# Side-chain swaps in a minibinder against a TetR/AcrR family regulator

A tyrosine projecting from a helix is the centerpiece of this site on the target, a bacterial TetR/AcrR family transcriptional regulator.

Target sequence: MPTKKRIQRKDILEAAVQLIRQEGAAALTMRRIAAQVGCSTQPLYSEFGGQEQLLDALRAWIRAQYLTLPCCTYRDFGRLFLRFAGQERELFCFLYLRKRPATQTLVEDPNLTPTLNLLQETLDISPEEAAELHHRMQYYCYGLGTMIATGYRTMSPEEIDRELTEFFCLLLEHYKHADNKAALIYWLERSRYPMLSHEGGTYGKTQNKSL

Starting minibinder, 94 residues: SEALDDAFIDASEYLHRNHRSPRAKRFLRALERYFFKGEYHKVKEVIEAIMERFGEDEELQEKLKALYEEAEEYLRTDPEAARKVGRADPEDLR

Predicted starting complex, target first:
């Protein structure tokens, strides 16, 4: 070939995603990615520096494409996660069902800060309570997402909403002391209000949220 | 009653969405606390304080008036609720 085709970072990452979709994460090697792109391994090393750097970039790229949500209610984050587990089973397994270093647990949530702010605002709870509630929802969703992605369970969008709502209501009973039906319905409805400042993020207004 | 609950939700949602000051949040917390304890005499006191402080918001005034009237009707018709007499904490009215 008289002219080398210029291989872009995006082309490599997209090829890696397709390889995972077709054959699973175990197929993901520098040689197999290069074959999927139609190049030697040299452009992969030039672009990413090495296999581990490519995998880190790939994980960040997948999270940006599939798991970052620009809006909304707290329920939307749980919906996104569980629907991803069903729709992109191999990508879910690649991101979440891998051995991690002992110092890395419950990490790489691109929506964490907005999620915690949303819980504090809509439920009128402390930062500590919001973190605790969110971690419990994360545990539930991780387990359920694992069952969906590995084929132990198939869930429709309606079933996903029902499971999320039922478990969340148990947590509302705990954190808001909602000991009757009217109180529980009230806090459930408040949890579904959109964040009032979500449209104002373009100017980067900061508030002291530590107190 | 359903009418009381609906009026409470309507006023509380409006207040939450449209009045974000620390004072408005304190009023909403007091409303929630007294309402879920069934202390509707105190709910009426908090409503009056909110109406005084936010007099220019006509929609809030209408929703609070509706809630006030439902609370009065409930107190008139439910002896157990009527027995929960007492004054709101002055800090809840500031």
């Amino acid at each position: 070939m008289p002219t080398k085709k210029r291989i872009q970072r995006k082309d490599i990452l997209e090829a890696a995603v397709q390889l995972i979709r077709q054959e699973g994460a175990a197929a993901l090697t520098m040689r197999r990615i290069a074959a999927q792109v139609g190049c030697s391994t040299q452009p992969l090393y030039s672009e990413f520096g090495g296999q581990e750097q490519l995998l880190d970039a790939l994980r960040a790229w997948i999270r940006a494409q599939y798991l970052t949500l620009p809006c909304c209610t707290y329920r939307d984050f749980g919906r996104l996660f569980l629907r991803f587990a069903g729709q992109e089973r191999e990508l879910f397994c690649f991101l979440y069902l891998r051995k991690r270093p002992a110092t890395q647990t419950l990490v790489e949530d691109p929506n964490l800060t907005p999620t915690l702010n949303l819980l504090q605002e809509t439920l009128d709870i402390s930062p500590e309570e919001a973190a605790e509630l969110h971690h419990r929802m994360q545990y539930y969703c991780y387990g359920l997402g694992t069952m969906i992605a590995t084929g132990y369970r198939t869930m429709s969008p309606e079933e996903i909403d029902r499971e999320l709502t039922e478990f969340f209501c148990l947590l509302l009973e705990h954190y808001k002391h909602a000991d009757n039906k009217a109180a529980l319905i009230y806090w459930l409805e408040r949890s579904r209000y959109p964040m009032l400042s979500h449209e104002g993020g373009t100017y980067g207004k900061t508030q002291n949220k530590s107190l | 009653s359903e009418a009381l609950d609906d009026a409470f939700i309507d006023a509380s949602e409006y207040l939450h969405r449209n009045h974000r000051s620390p004072r408005a949040k304190r009023f909403l917390r007091a409303l929630e606390r007294y309402f879920f304890k069934g202390e509707y005499h105190k709910v009426k006191e908090v409503i009056e304080a909110i109406m005084e402080r936010f007099g220019e918001d006509e929609e809030l005034q209408e929703k609070l008036k509706a809630l006030y009237e439902e609370a009065e009707e409930y107190l008139r018709t439910d002896p157990e609720a009527a027995r929960k007499v007492g004054r709101a904490d002055p800090e809840d009215l500031r």

Every structure and every verdict on binding here comes from computation, not experiment.

That tyrosine, target Tyr186, initially meets Phe8 and Ser12 from binder helix 1 and Glu32 and Phe36 from helix 2. Binder Glu13 and His16 lie against target Tyr193, while binder Arg20 and Arg29 form salt bridges with target Glu121 and Asp124, respectively. Each mutant is built on and compared with the current lead, beginning with this design.

## Glu32Arg

Glu32Arg, in helix 2, is inferior by the score. The glutamate rests against target Tyr186 and Trp187, hydrogen-bonds to the tyrosine and forms a salt bridge with target Arg190, although it also lies near the negative Asp124. With arginine, the binder cannot be placed reliably. Losing the bridge and facing Arg190 with a positive charge probably outweighs any relief near Asp124.

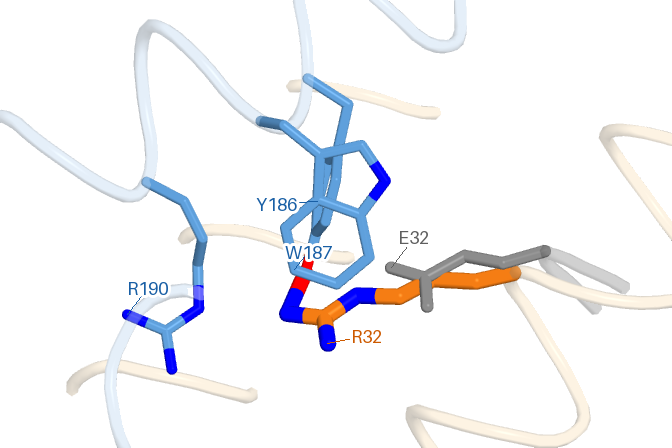
Glu32Arg beside target Tyr186, Trp187 and Arg190, with the old side chain gray, the new one orange and target residues blue. These views use one predicted model apiece and draw its polar contacts as dashes; a bond that most other predictions lack is treated as absent in the text.

## Arg17Gln

The helix 1 swap Arg17Gln also scores as inferior. Arginine only grazes target Pro194 and Leu196, yet glutamine leaves the binding mode uncertain. Such faint contacts do not explain the decline.

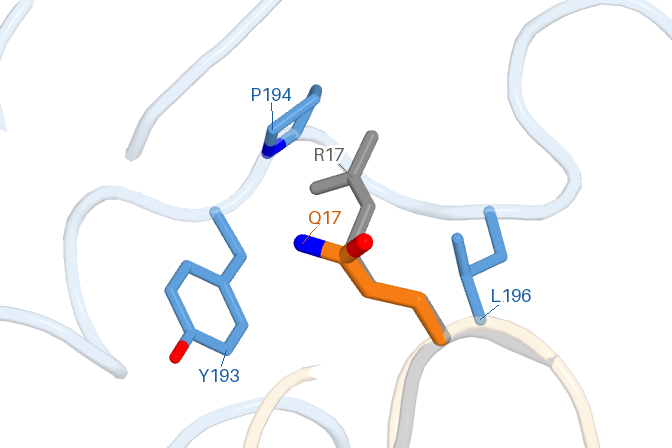
Arg17Gln, laid onto the earlier pose, near target Tyr193, Pro194 and Leu196.

## Phe36Val

By the score, Phe36Val in helix 2 is inferior to the current lead. The phenyl ring covers target Ala183 and Tyr186, whereas the valine mutant has no dependable placement. A short, branched side chain probably cannot reach across this nonpolar patch.

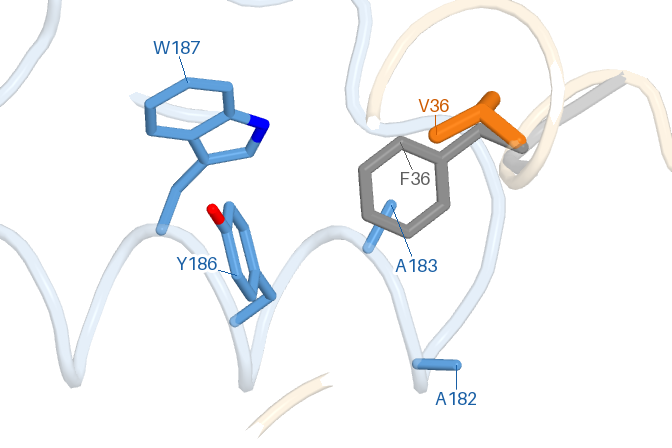
Phe36Val, laid onto the earlier pose, with target Ala182, Ala183, Tyr186 and Trp187.

## Arg17Trp

Arg17Trp scores about level with the current lead and is not kept. Unlike the loosely engaged arginine, the indole lies against target Thr122, Tyr193 and Met195. The binder shifts, however: its His16 trades target Tyr193 for Arg190, and its Arg20 and Arg29 lose their packing with target Leu196 and Asp124, respectively. Gains and losses appear to cancel.

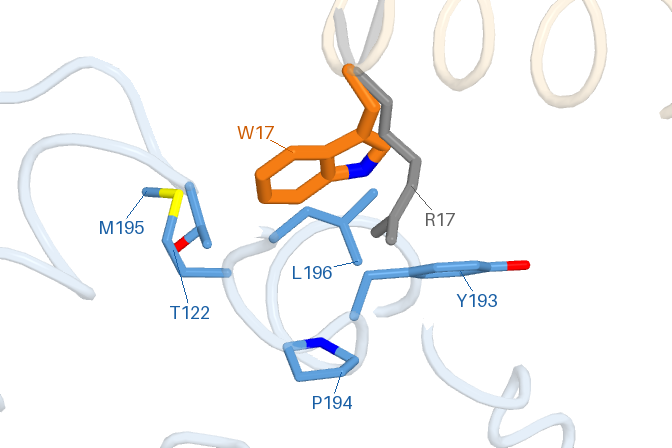
Arg17Trp, with the old binder laid onto the new pose, among target Thr122, Tyr193, Pro194, Met195 and Leu196.

## Arg17Asn

With Arg17Asn, the score is essentially unchanged, and arginine stays. Asparagine brushes target Tyr193 and Leu196, replacing one marginal set of contacts with another. Why it is tolerated when the similar glutamine is not remains unclear.

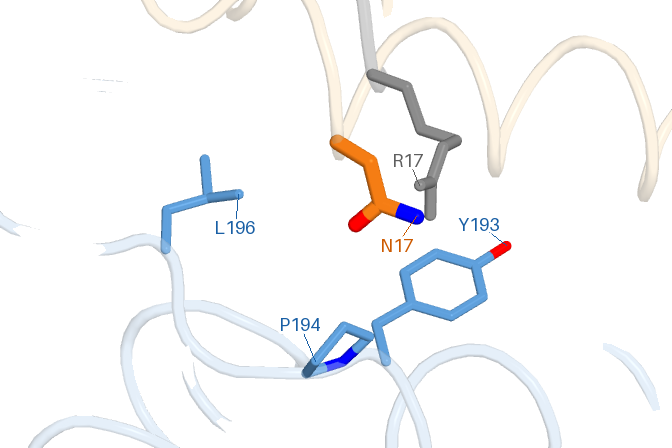
Arg17Asn near target Tyr193, Pro194 and Leu196.

## Arg29His

Arg29His, in helix 2, gives a mutant that is inferior by the score. Arginine lies against target Asp124 and pairs with its charge; with histidine, no convincing complex is predicted. Being shorter and mostly neutral, histidine is probably unable to maintain the salt bridge.

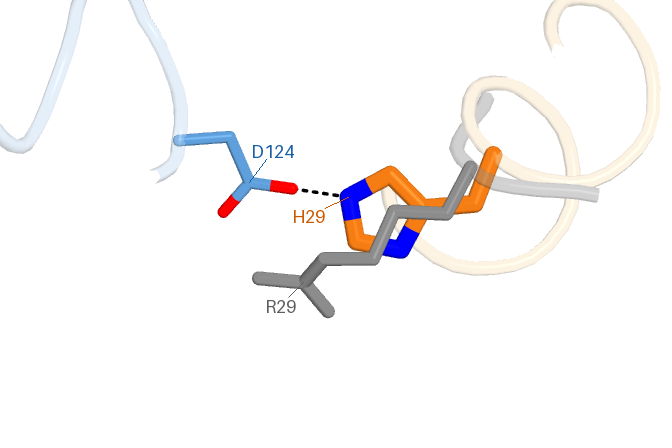
Arg29His with target Asp124.

## Ser12Tyr

The score rates Ser12Tyr, in helix 1, as inferior. The small serine fits against target Tyr186, and replacing it leaves the binder's position in doubt. A bulky ring may crowd a spot where the two helices approach closely.

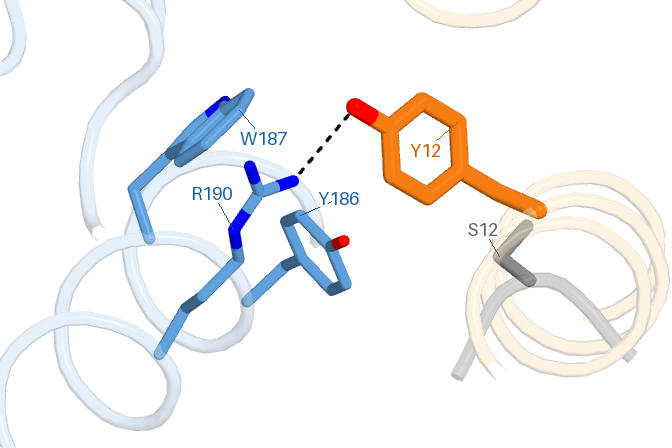
Ser12Tyr beside target Tyr186, Trp187 and Arg190.

## Arg29Met

Arg29Met is inferior to the current lead by the score. Methionine is long and flexible like arginine but offers target Asp124 no charge, and the modelled complex becomes unreliable. A nonpolar chain alone seems insufficient here.

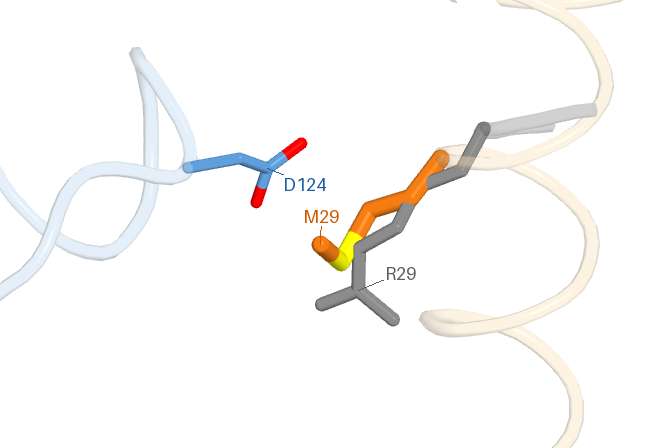
Arg29Met with target Asp124.

## Arg29Tyr

Arg29Tyr likewise scores as inferior. Tyrosine could in principle hydrogen-bond to target Asp124, but no well-defined arrangement emerges. The histidine, methionine and tyrosine results together suggest that arginine's salt bridge is what matters.

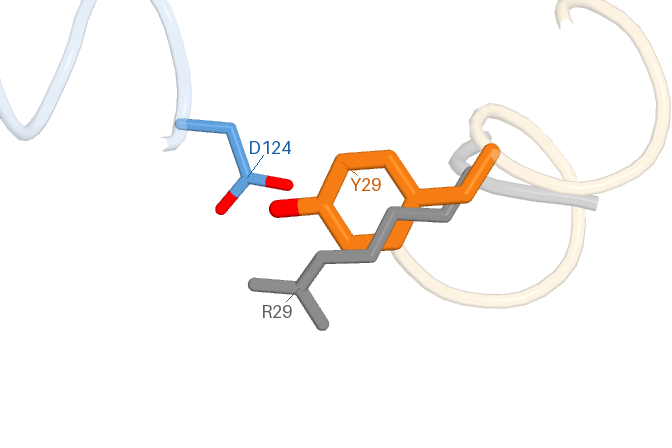
Arg29Tyr with target Asp124.

## His16Phe

His16Phe, in helix 1, is far superior by the score and becomes the current lead. Histidine leans on target Tyr193 alone, whereas phenylalanine nestles among target Glu121, Thr122, Arg190, Tyr193 and Met195. The binder shifts, bringing its Arg17 against target Tyr193 and taking its Arg20 off target Leu196. A nonpolar ring probably suits this niche because it can lie against the tyrosine and the hydrocarbon stems of charged residues without burying polar nitrogens.

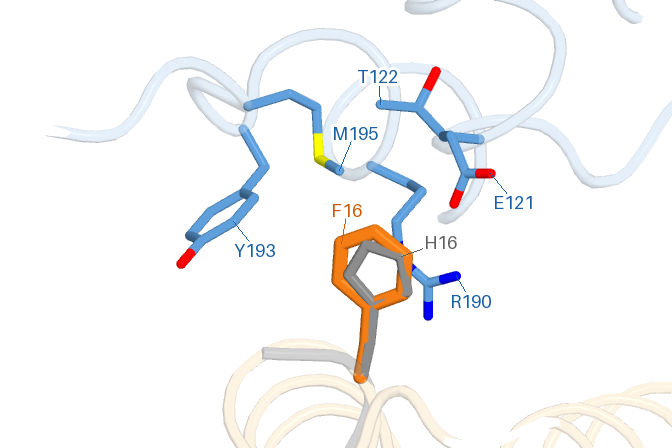
His16Phe among target Glu121, Thr122, Arg190, Tyr193 and Met195.

## Leu28Ala

Added to His16Phe, the helix 2 swap Leu28Ala is inferior by the score. Leucine only skims target Tyr186 and Arg190, and alanine makes no consistent contact. Leucine may help seal the interface edge or support neighboring binder side chains, but its light contacts do not settle the cause.

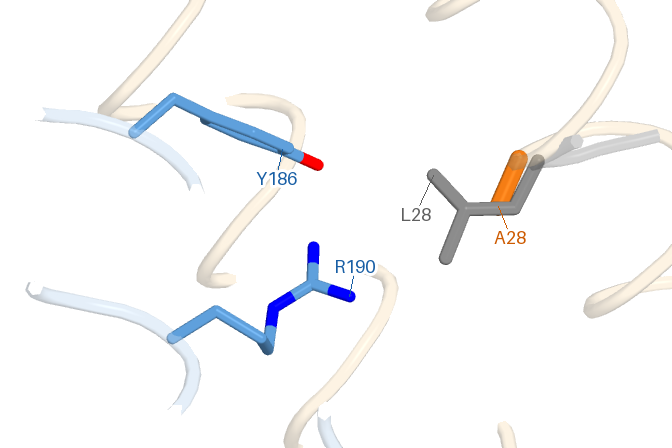
Leu28Ala near target Tyr186 and Arg190.

## Glu32Phe

The Glu32Phe mutant is far inferior by the score. In the current lead, glutamate still contacts target Tyr186 and Trp187, with a hydrogen bond to the former and a salt bridge to target Arg190. Phenylalanine can make neither polar interaction, and the binder loses its reliable placement. Taken with Glu32Arg, this points to a need for the carboxylate.

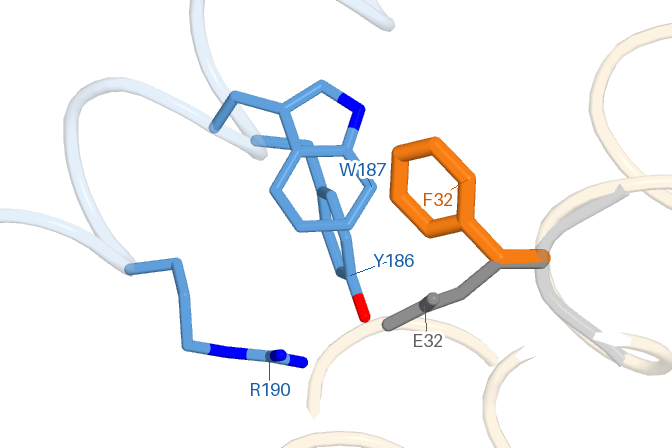
Glu32Phe, laid onto the earlier pose, with target Tyr186, Trp187 and Arg190.

## Glu13Leu

Glu13Leu, in helix 1, scores as superior and joins His16Phe in the current lead. Before this swap, the glutamate forms a salt bridge with target Arg190. Leucine instead fits against target Tyr186, Glu189 and Arg190, and binder Asp5 and Ile9 gain contact with target Ala182 and Ile185, respectively. Meanwhile, binder Phe16 leaves target Met195, and binder Glu32 again nears target Asp124. Broader packing between the helices apparently repays these costs and the lost bridge.

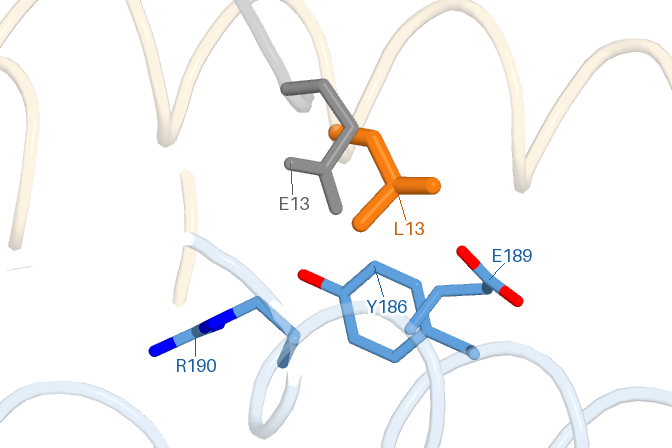
Glu13Leu beside target Tyr186, Glu189 and Arg190.

## Leu13Arg

By the score, Leu13Arg is inferior, so leucine stays. Arginine forms a salt bridge with target Glu189 but gives up leucine's snug fit against Tyr186, Glu189 and Arg190. Either charge finds a partner at this position, yet both trail leucine, suggesting that nonpolar coverage is worth more here than an ion pair.

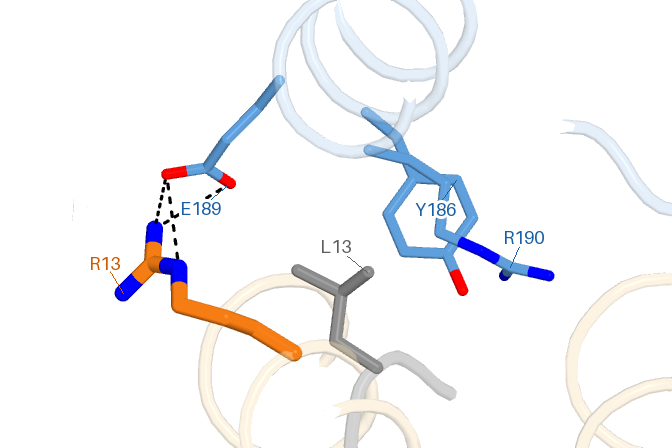
Leu13Arg beside target Tyr186, Glu189 and Arg190.

## Glu48Arg

Glu48Arg, in helix 3, is comparable to the current lead by the score and is not carried forward. Neither side chain consistently touches the target, which probably explains why reversing the charge matters so little.

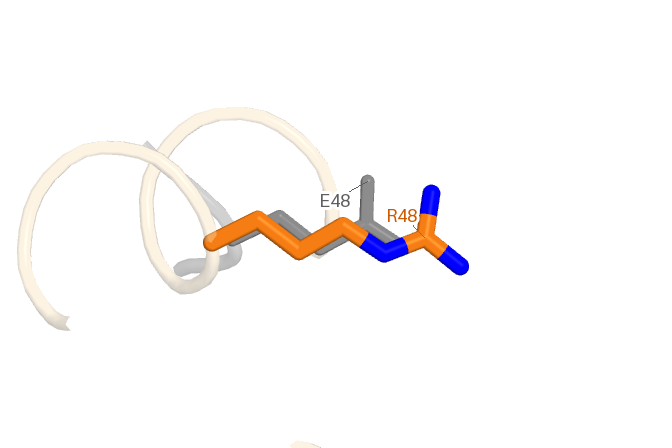
Glu48Arg, with no target residue close enough to be drawn.

## What the target wants from a binder

The best design overall is His16Phe/Glu13Leu, far superior to the start by the score and with a confidently predicted interface.

Final sequence: SEALDDAFIDASLYLFRNHRSPRAKRFLRALERYFFKGEYHKVKEVIEAIMERFGEDEELQEKLKALYEEAEEYLRTDPEAARKVGRADPEDLR

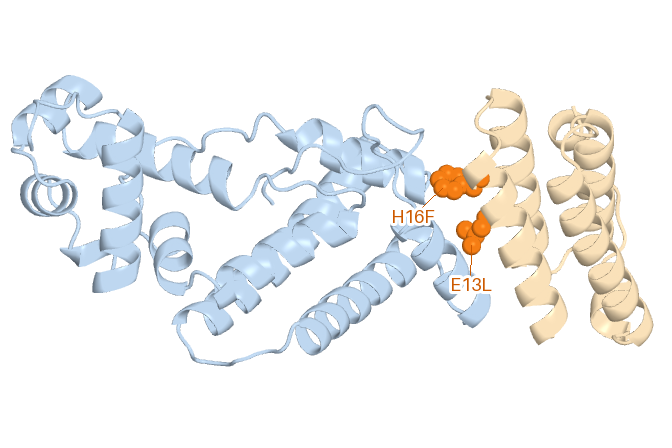
The whole final complex, with the target pale blue, the binder pale orange and the His16Phe/Glu13Leu side chains as orange spheres.

The predictions favor nonpolar side chains at two positions on binder helix 1: Phe16 among target Thr122, Arg190 and Tyr193, and Leu13 across target Tyr186, Glu189 and Arg190. Around target Tyr186, they prefer the binder's small Ser12, aromatic Phe36 and peripheral Leu28. Binder Phe8 also meets this tyrosine, while binder Arg20 now touches target Tyr203 and binder Lys25 pairs with target Glu121, though no swap tests these positions.

On helix 2, they favor matched charges: an acidic Glu32 for target Arg190 and Tyr186, and a basic Arg29 for target Asp124. For predicted binding, the changes to avoid are removing those charges, placing a charge at binder position 13, putting a large ring at 12, and shrinking 28 or 36. Position 17 accepts tryptophan or asparagine without gain but disfavors glutamine, and reversing the charge at 48, outside the interface, offers no computed benefit.